# Designing a nanobody against a Lachnospiraceae phage protein

This site on a phage protein from Lachnospiraceae posed a problem of mixed chemistry. Its helices, strands and loops placed nonpolar side chains close to acidic and basic ones, so a binder had to cover greasy surface without stranding charges away from water. All structures and outcomes here were computed rather than measured, so every binding effect is a prediction.

Target sequence: MSELEMNGSIVQLNFGMGFLRRINREVSIPVDGAPGLKEDVGLRYAVGGLLEGDVNTLVNVLYTANTNCEQRVTKDFIDKFIEDETTDIDKVFEDVLGFLKNSNATKKGTISAIENVEKANKLREAKLKAQMEAMA

Starting nanobody: QVQLVESGGGLVRTGGSLRLSCAASGSDPFILSAKWYRQAPGLQREWIATIKSSGNVDYASSVEGRFTGSRENEETVYLYLNNLEPEDTAVYYCEVLLLLSLTYYWGQGTQVTVSS

Here is the predicted structure of the unmutated complex.
Amino acid sequence: MSELEMNGSIVQLNFGMGFLRRINREVSIPVDGAPGLKEDVGLRYAVGGLLEGDVNTLVNVLYTANTNCEQRVTKDFIDKFIEDETTDIDKVFEDVLGFLKNSNATKKGTISAIENVEKANKLREAKLKAQMEAMA
Amino acid sequence: QVQLVESGGGLVRTGGSLRLSCAASGSDPFILSAKWYRQAPGLQREWIATIKSSGNVDYASSVEGRFTGSRENEETVYLYLNNLEPEDTAVYYCEVLLLLSLTYYWGQGTQVTVSS
Repeated sequence: MSELEMNGSIVQLNFGMGFLRRINREVSIPVDGAPGLKEDVGLRYAVGGLLEGDVNTLVNVLYTANTNCEQRVTKDFIDKFIEDETTDIDKVFEDVLGFLKNSNATKKGTISAIENVEKANKLREAKLKAQMEAMA
Repeated sequence: QVQLVESGGGLVRTGGSLRLSCAASGSDPFILSAKWYRQAPGLQREWIATIKSSGNVDYASSVEGRFTGSRENEETVYLYLNNLEPEDTAVYYCEVLLLLSLTYYWGQGTQVTVSS
């Protein structure tokens, strides 16, 4: 059980198996070479969105993690938290990624997605640098 | 095997409009996020828009208010070019981060030419 202060209240967040199943079902894609079979990839999708600073993804992750908690908040409550200019939004993204990396239900999928994106970014940056040097 | 195809370029007059499309196909056709770039002759490639996973779009200041990015579905994104000026003449490229591989791919580009 993780928590985050929002709008002066402590909001509880559960990144357990209930969260994992709910977030994964939000995005299902066909399995290549197996017509009719789908793969639930919503955690990968959510981690990718968080890494690119997508606030709609952030709101959805917070709301989904709160759904199994006793004291539930609305999306409007979370929207107000995000819209508040005193909120350190970069810190909120970091905290949520941290919660995902530390939960047994989500840590392996989260770490794998982060590592893959970081590797892709390094390869992309190296390619761009080489192209810039060739032009100079 | 992944294919990424940009289309929708062409010749238009100043003030005209075009819709560019970027479509992924093959073994990993689901776009997590897409970036639009353009490259005019003799210039560096310029970032112009990022279409994020939720459909939110960030724009470069040079095109904000004139260009609109959107997500059609998981495999296709668009860039609407409005109020085009001769300075917008360039090859437009789509770079995507694909969901399954978490790998970046580039298309071959589509030419946009704006005449006075």

Residues are numbered sequentially along each chain, not by an antibody convention. At the start, the binder's CDR1 lay against target Ile29 and Tyr45, CDR2 faced target Glu52 and Asp54, and CDR3 reached from target Ile29 to Arg124. Each round altered the best design so far, called the reference, and was compared with it.

## Round 1

Changing Phe30 to Leu, Leu32 to Ser and Ser33 to Gly was flagged as probably binding far more loosely than the reference. Binder Phe30 had rested on target Ile29 and Pro30, Leu32 had covered target Tyr45 and Gly48, and Ser33 had hydrogen-bonded to target Glu52. The variant could not be placed reliably. Smaller side chains may have left too little contact surface, but no single change could be blamed.

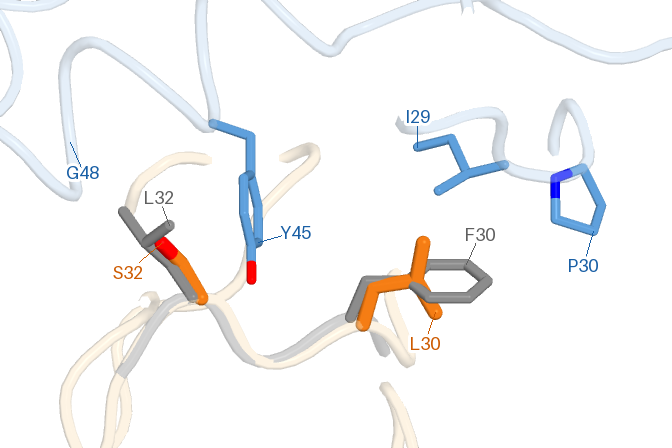
Leu32 to Ser and Phe30 to Leu, overlaid on the earlier pose, with old side chains gray, new ones orange, and target Ile29, Pro30, Tyr45 and Gly48 blue. The close-ups each come from a single predicted structure, whose polar contacts are dashed; the text follows the consensus of the predictions, so the two can differ.

## Round 2

With Tyr104 to Gln, the modeled binder appeared to hold the target far less tightly. The tyrosine had lain against target Ala120, Asn121 and Arg124 and hydrogen-bonded to Asn121. No dependable pose emerged for the variant. Glutamine can also form hydrogen bonds, so lost nonpolar surface was the likelier cause.

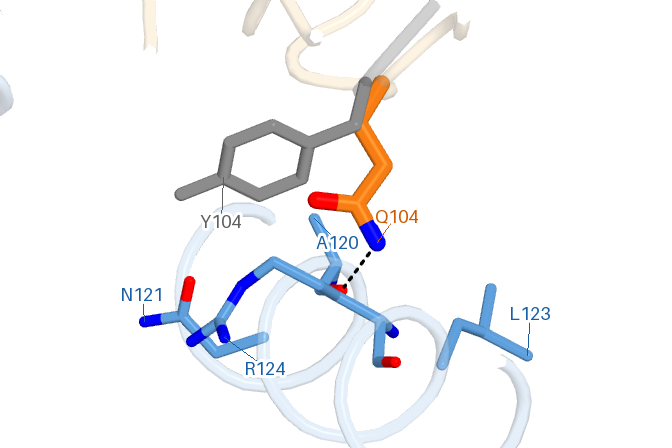
Tyr104 to Gln beside target Ala120, Asn121 and Arg124.

## Round 3

For Leu100 to Arg, predicted binding was much higher, and the variant became the reference. Arginine kept leucine's contact with target Ile29 and added a salt bridge to target Glu39 and a hydrogen bond to the backbone of target Pro30. Its own backbone bonded to target Arg44, and binder Phe30 gained contact with target Tyr45. Arginine probably suited this spot because its stem could cover nonpolar surface while its charged tip reached polar partners.

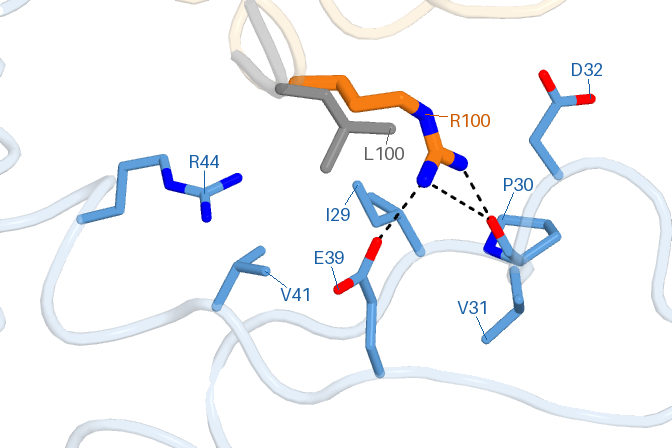
Leu100 to Arg among target Ile29, Pro30, Glu39 and Arg44.

## Round 4

Between the reference and a variant with Phe30 to Val, Leu32 to Met and Leu102 to Glu, the better predicted binder was the reference. Both new CDR1 residues still met target Tyr45, but position 30 lost target Val27 and Ile29, and position 32 lost target Gly48. Binder Leu102 had nestled among target Arg44, Ala113, Asn116 and Val117, whereas glutamate engaged only Asn116. Thinner nonpolar packing probably outweighed its new hydrogen bond there.

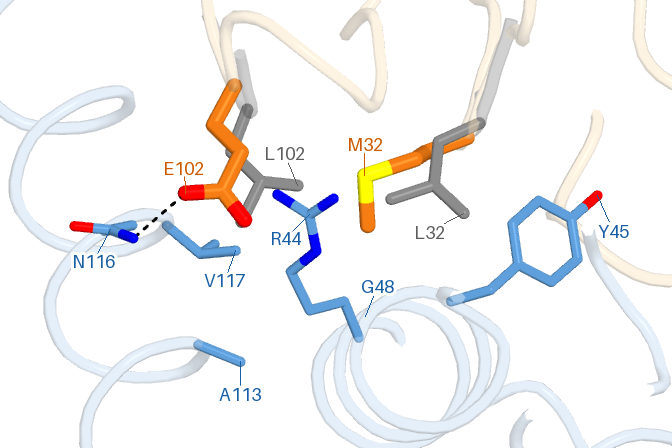
Leu102 to Glu and Leu32 to Met with target Arg44, Tyr45, Gly48, Asn116 and Val117.

## Round 5

Ser33 to Ala, Lys52 to Arg and Thr103 to Gly, applied together, yielded a binder predicted to be far looser. Binder Ser33 had hydrogen-bonded to target Glu52, Lys52 had lain along target Glu52 and Asp54, and Thr103 had only grazed target Ala120. The variant's placement was uncertain. A lost hydroxyl or a floppier CDR3 might have contributed.

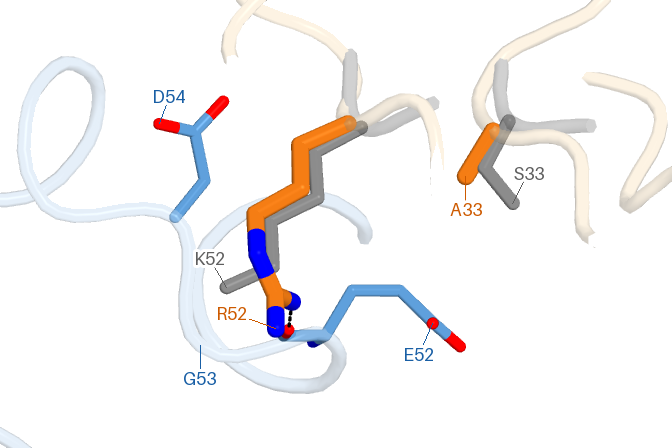
Lys52 to Arg and Ser33 to Ala near target Glu52, Gly53 and Asp54.

## Round 6

Ser27 to His, Asn56 to Arg and Leu99 to Tyr were assessed together, and the verdict was a large predicted loss. Binder Ser27 had brushed target Asp32, binder Asn56 had hydrogen-bonded to target Asn56, and Leu99 had fitted among target Val41, Arg44 and Tyr45. Tyrosine may have crowded that space, but with several changes and no trustworthy pose, the cause stayed open.

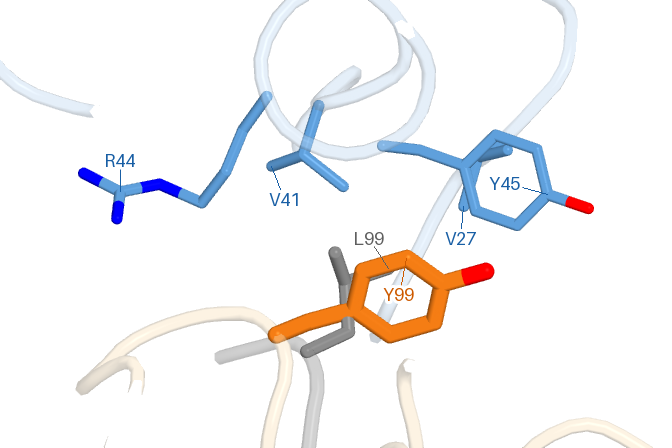
Leu99 to Tyr among target Val27, Val41, Arg44 and Tyr45.

## Round 7

The combination of Leu32 to Ile, Ser54 to Asn and Asn56 to Thr was flagged as probably binding far more loosely, and its model gave no reliable placement. Binder Leu32 had covered target Tyr45 and Gly48, Ser54 had hydrogen-bonded to target Asp54 and Asn56, and binder Asn56 had also bonded to that asparagine. Each change preserved polarity, which suggested that shape mattered at one or more of these positions.

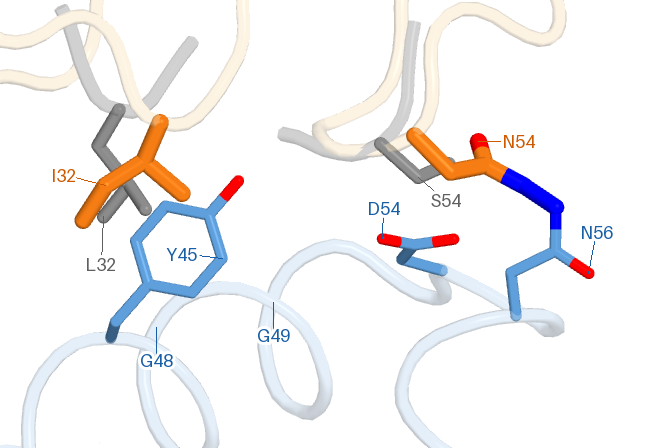
Ser54 to Asn and Leu32 to Ile with target Tyr45, Gly48, Asp54 and Asn56.

## Round 8

With Lys52 to Arg alone, the modeled binder appeared to hold the target about as tightly, and the reference stayed. Lysine had leaned on target Glu52 and Asp54. Arginine kept the latter contact and hydrogen-bonded to the backbone of target Glu52, while binder Ser53 lost its backbone bond to that residue. Gain and loss may have canceled.

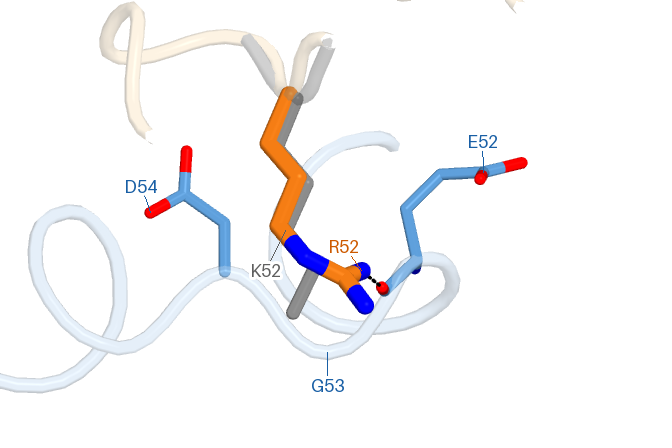
Lys52 to Arg beside target Glu52, Gly53 and Asp54.

## Round 9

For Ser27 to Leu, Ser33 to His and Ser53 to Asn, predicted binding was lower. Binder Leu27 found no lasting partner, and His33 touched target Glu52 without serine's hydrogen bond. Binder Asn53 engaged target Tyr45 but gave up serine's bonds to target Glu52 and Asp54, and the bond between the two chains' Asn56 residues disappeared. Erosion of this polar network was a plausible cause.

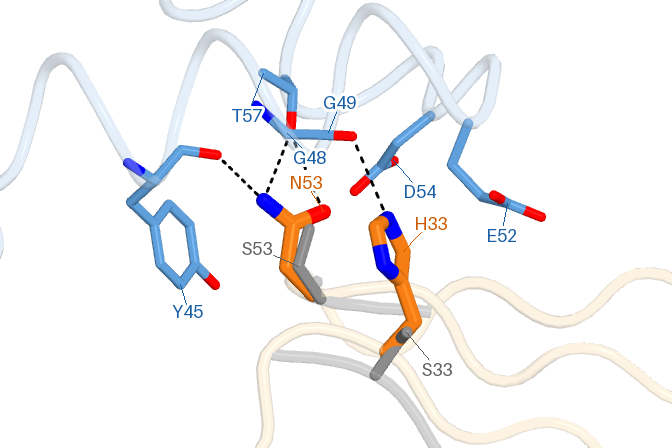
Ser53 to Asn and Ser33 to His near target Tyr45, Glu52 and Asp54.

## Round 10

Between the reference and a variant with Asp28 to Gly, Lys52 to Arg and Ser54 to Pro, the better predicted binder was the variant, and all three changes were carried forward. Binder Gly28 skimmed target Pro30, where aspartate had lacked a stable contact, and Arg52 again bonded to the backbone of target Glu52. Binder Pro54 replaced serine's bonds to target Asp54 and Asn56 with a backbone bond to the latter.

Nearby, binder Lys35 gained a salt bridge to target Glu52, Ser53 exchanged target Tyr45 for a bond to target Asn56, and Tyr37 lost its bond to target Arg124. Proline may have stiffened CDR2 in a useful shape, though its effect was not isolated.

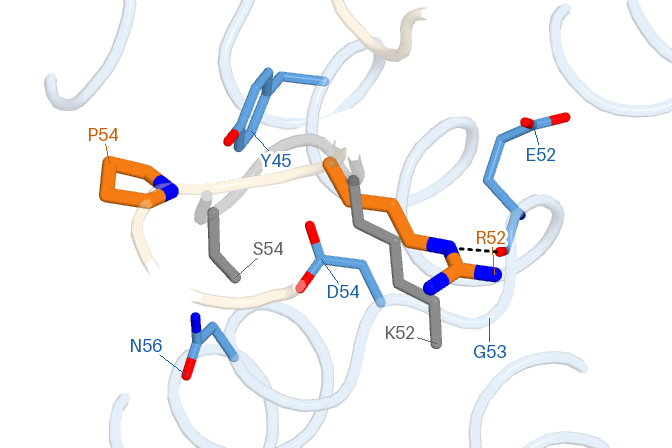
Lys52 to Arg and Ser54 to Pro with target Tyr45, Glu52, Asp54 and Asn56.

## Round 11

Leu102 to Glu, applied alone, yielded a binder predicted to be far looser, with no credible pose. Leucine had occupied the patch formed by target Arg44, Ala113, Asn116 and Val117. Burying a carboxylate there was probably costly despite the nearby arginine, consistent with the direction of round 4.

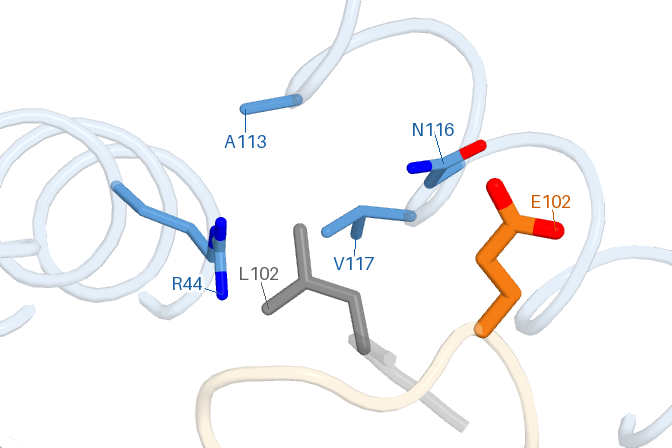
Leu102 to Glu, overlaid on the earlier pose, with target Arg44, Ala113, Asn116 and Val117.

## Round 12

Tyr104 to Gln was assessed on the current reference, and the verdict was a large predicted loss. Tyrosine had hydrogen-bonded to target Glu52, Asn121 and Arg124 while covering Ala120, Asn121 and Arg124. Glutamine retained only the bond to Asn121 and contact with Arg124. A flexible polar chain seemed a poor cover for this helix face.

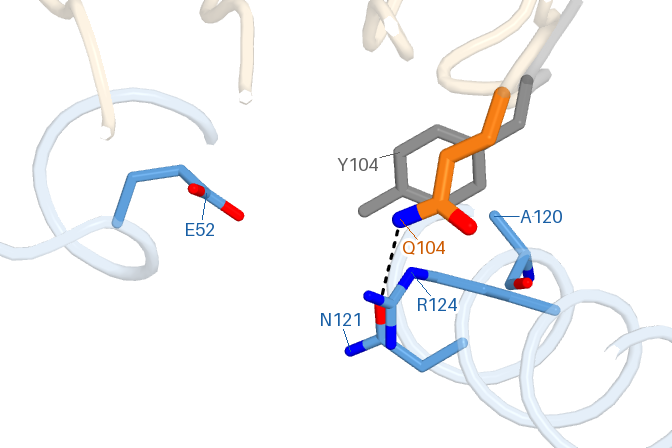
Tyr104 to Gln with target Glu52, Ala120, Asn121 and Arg124.

## Round 13

Ser53 to Thr was flagged in the predictions as probably looser than the reference. Threonine kept serine's hydrogen bonds to target Asp54 and Asn56 and pressed against both, and binder Tyr37 regained its bond to target Arg124. However, binder Pro54 lost its bond to target Asn56, and Tyr104 its packing against target Asn121. The extra methyl group may have nudged the loop out of position.

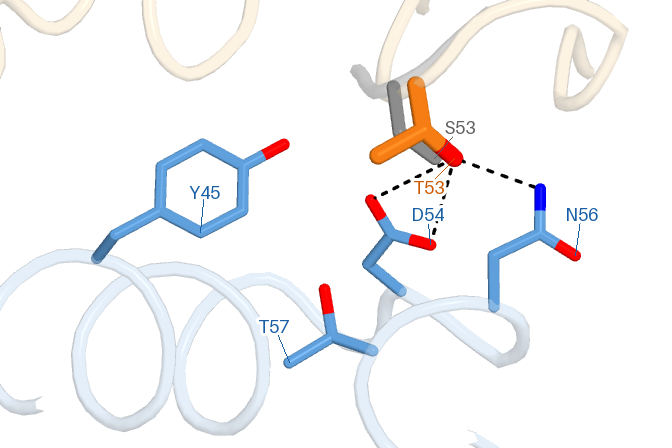
Ser53 to Thr near target Tyr45, Asp54, Asn56 and Thr57.

## Round 14

With Tyr104 to Leu, the modeled binder appeared to hold the target more tightly, and it became the reference. Leucine surrendered all of tyrosine's hydrogen bonds but stayed against target Ala120 and Arg124. Binder Lys35 traded its salt bridge with target Glu52 for contact with target Arg124, and Trp106 reached target Lys127. Alongside the glutamine results, this suggested that position 104 needed nonpolar coverage more than hydrogen bonds.

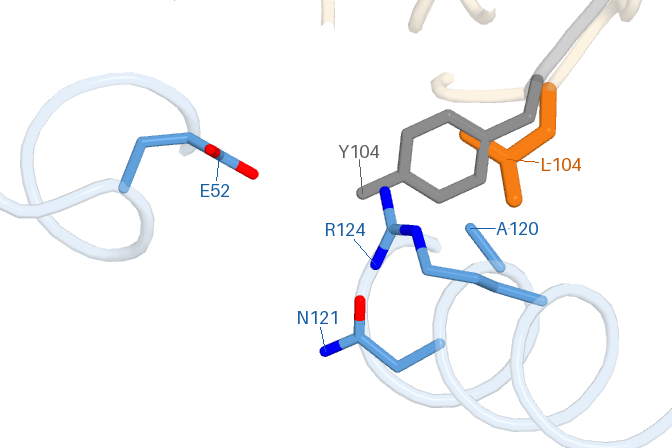
Tyr104 to Leu with target Glu52, Ala120, Asn121 and Arg124.

## Round 15

For Lys35 to Ala, predicted binding was much lower. Alanine still touched target Arg124 and removed a positive charge from beside it, so the local contacts did not explain the result. Binder Leu99 gained a backbone bond to target Arg44, but Ser33 lost contact with target Glu52, and Arg52 and Ser53 each lost an interaction with target Asp54. Lysine may have supported that region indirectly.

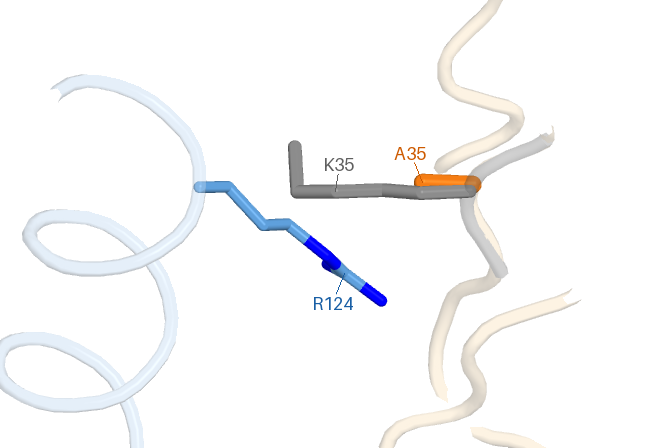
Lys35 to Ala beside target Arg124, with the old binder overlaid on the new pose.

## Round 16

Between the reference and a variant with Ser33 to Tyr, Arg52 to Lys and Leu102 to Val, the better predicted binder was the reference, by far. Binder Tyr33 still met target Glu52 and added a hydrogen bond to target Arg124, but Lys52 kept only target Asp54, losing Glu52. Binder Val102 touched target Asn116 and Val117 without reaching Arg44 or Ala113. Valine may have been too short, although the changes could not be separated.

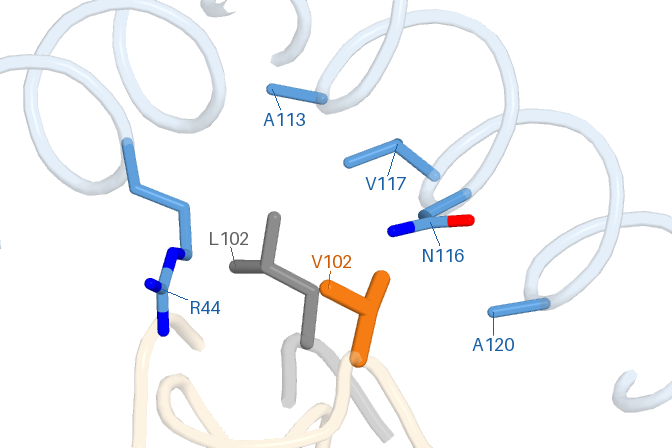
Leu102 to Val among target Arg44, Ala113, Asn116 and Val117.

## Round 17

Leu97 to Phe, applied to the reference, yielded a binder predicted to be looser. Leucine had only brushed target Glu52 and Ala120. Phenylalanine pressed against target Glu52 and Val117, while binder Ser33 and Arg52 lost their packing against that glutamate. The ring may have made its contacts at its neighbors' expense.

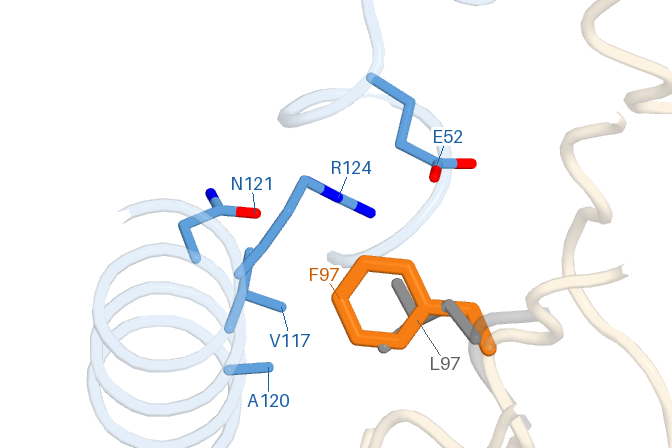
Leu97 to Phe near target Glu52, Val117 and Ala120.

## The resulting design

The best design came from round 14 and carried Asp28 to Gly, Lys52 to Arg, Ser54 to Pro, Leu100 to Arg and Tyr104 to Leu. Its interface was modeled with confidence, and it was predicted to bind far better than the starting nanobody.

Final sequence: QVQLVESGGGLVRTGGSLRLSCAASGSGPFILSAKWYRQAPGLQREWIATIRSPGNVDYASSVEGRFTGSRENEETVYLYLNNLEPEDTAVYYCEVLLLRSLTLYWGQGTQVTVSS

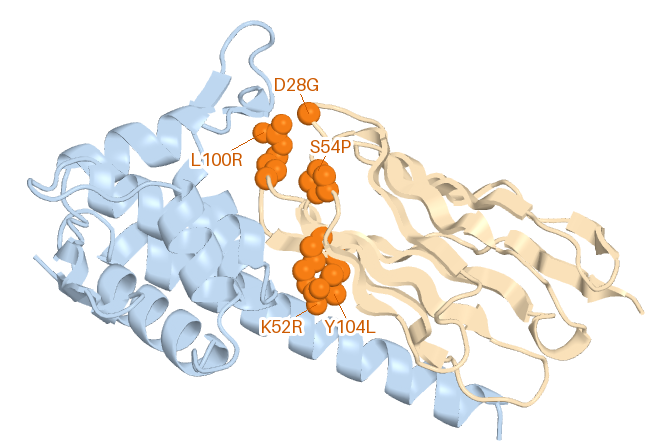
The whole final complex, with the target pale blue, the binder pale orange and side chains that differ from the start as orange spheres.

## What this target wants from a binder

The predictions favored a nonpolar core with polar flanks. Binder Phe30, Leu32 and Leu99 gathered around target Tyr45, Leu102 spanned target Arg44 and Val117, and Leu104 covered target Ala120 and Arg124. On one flank, arginine was favored at binder position 100, meeting target Ile29, Pro30 and Asp32, although its salt bridge to target Glu39 was absent from the final model.

On the other flank, the favored design met target Glu52, Asp54 and Asn56 with small serines at binder positions 33 and 53, a basic residue at 52, proline at 54 and asparagine at 56. Binder Lys35 was worth keeping despite its like-charged neighbor, target Arg124, which paired with the unvaried binder Glu95.

The predictions argued against glutamate at binder position 102, glutamine at 104, alanine at 35 and added bulk at 53 or 97. They also favored judging each change across the whole interface, since new local contacts sometimes came with losses nearby.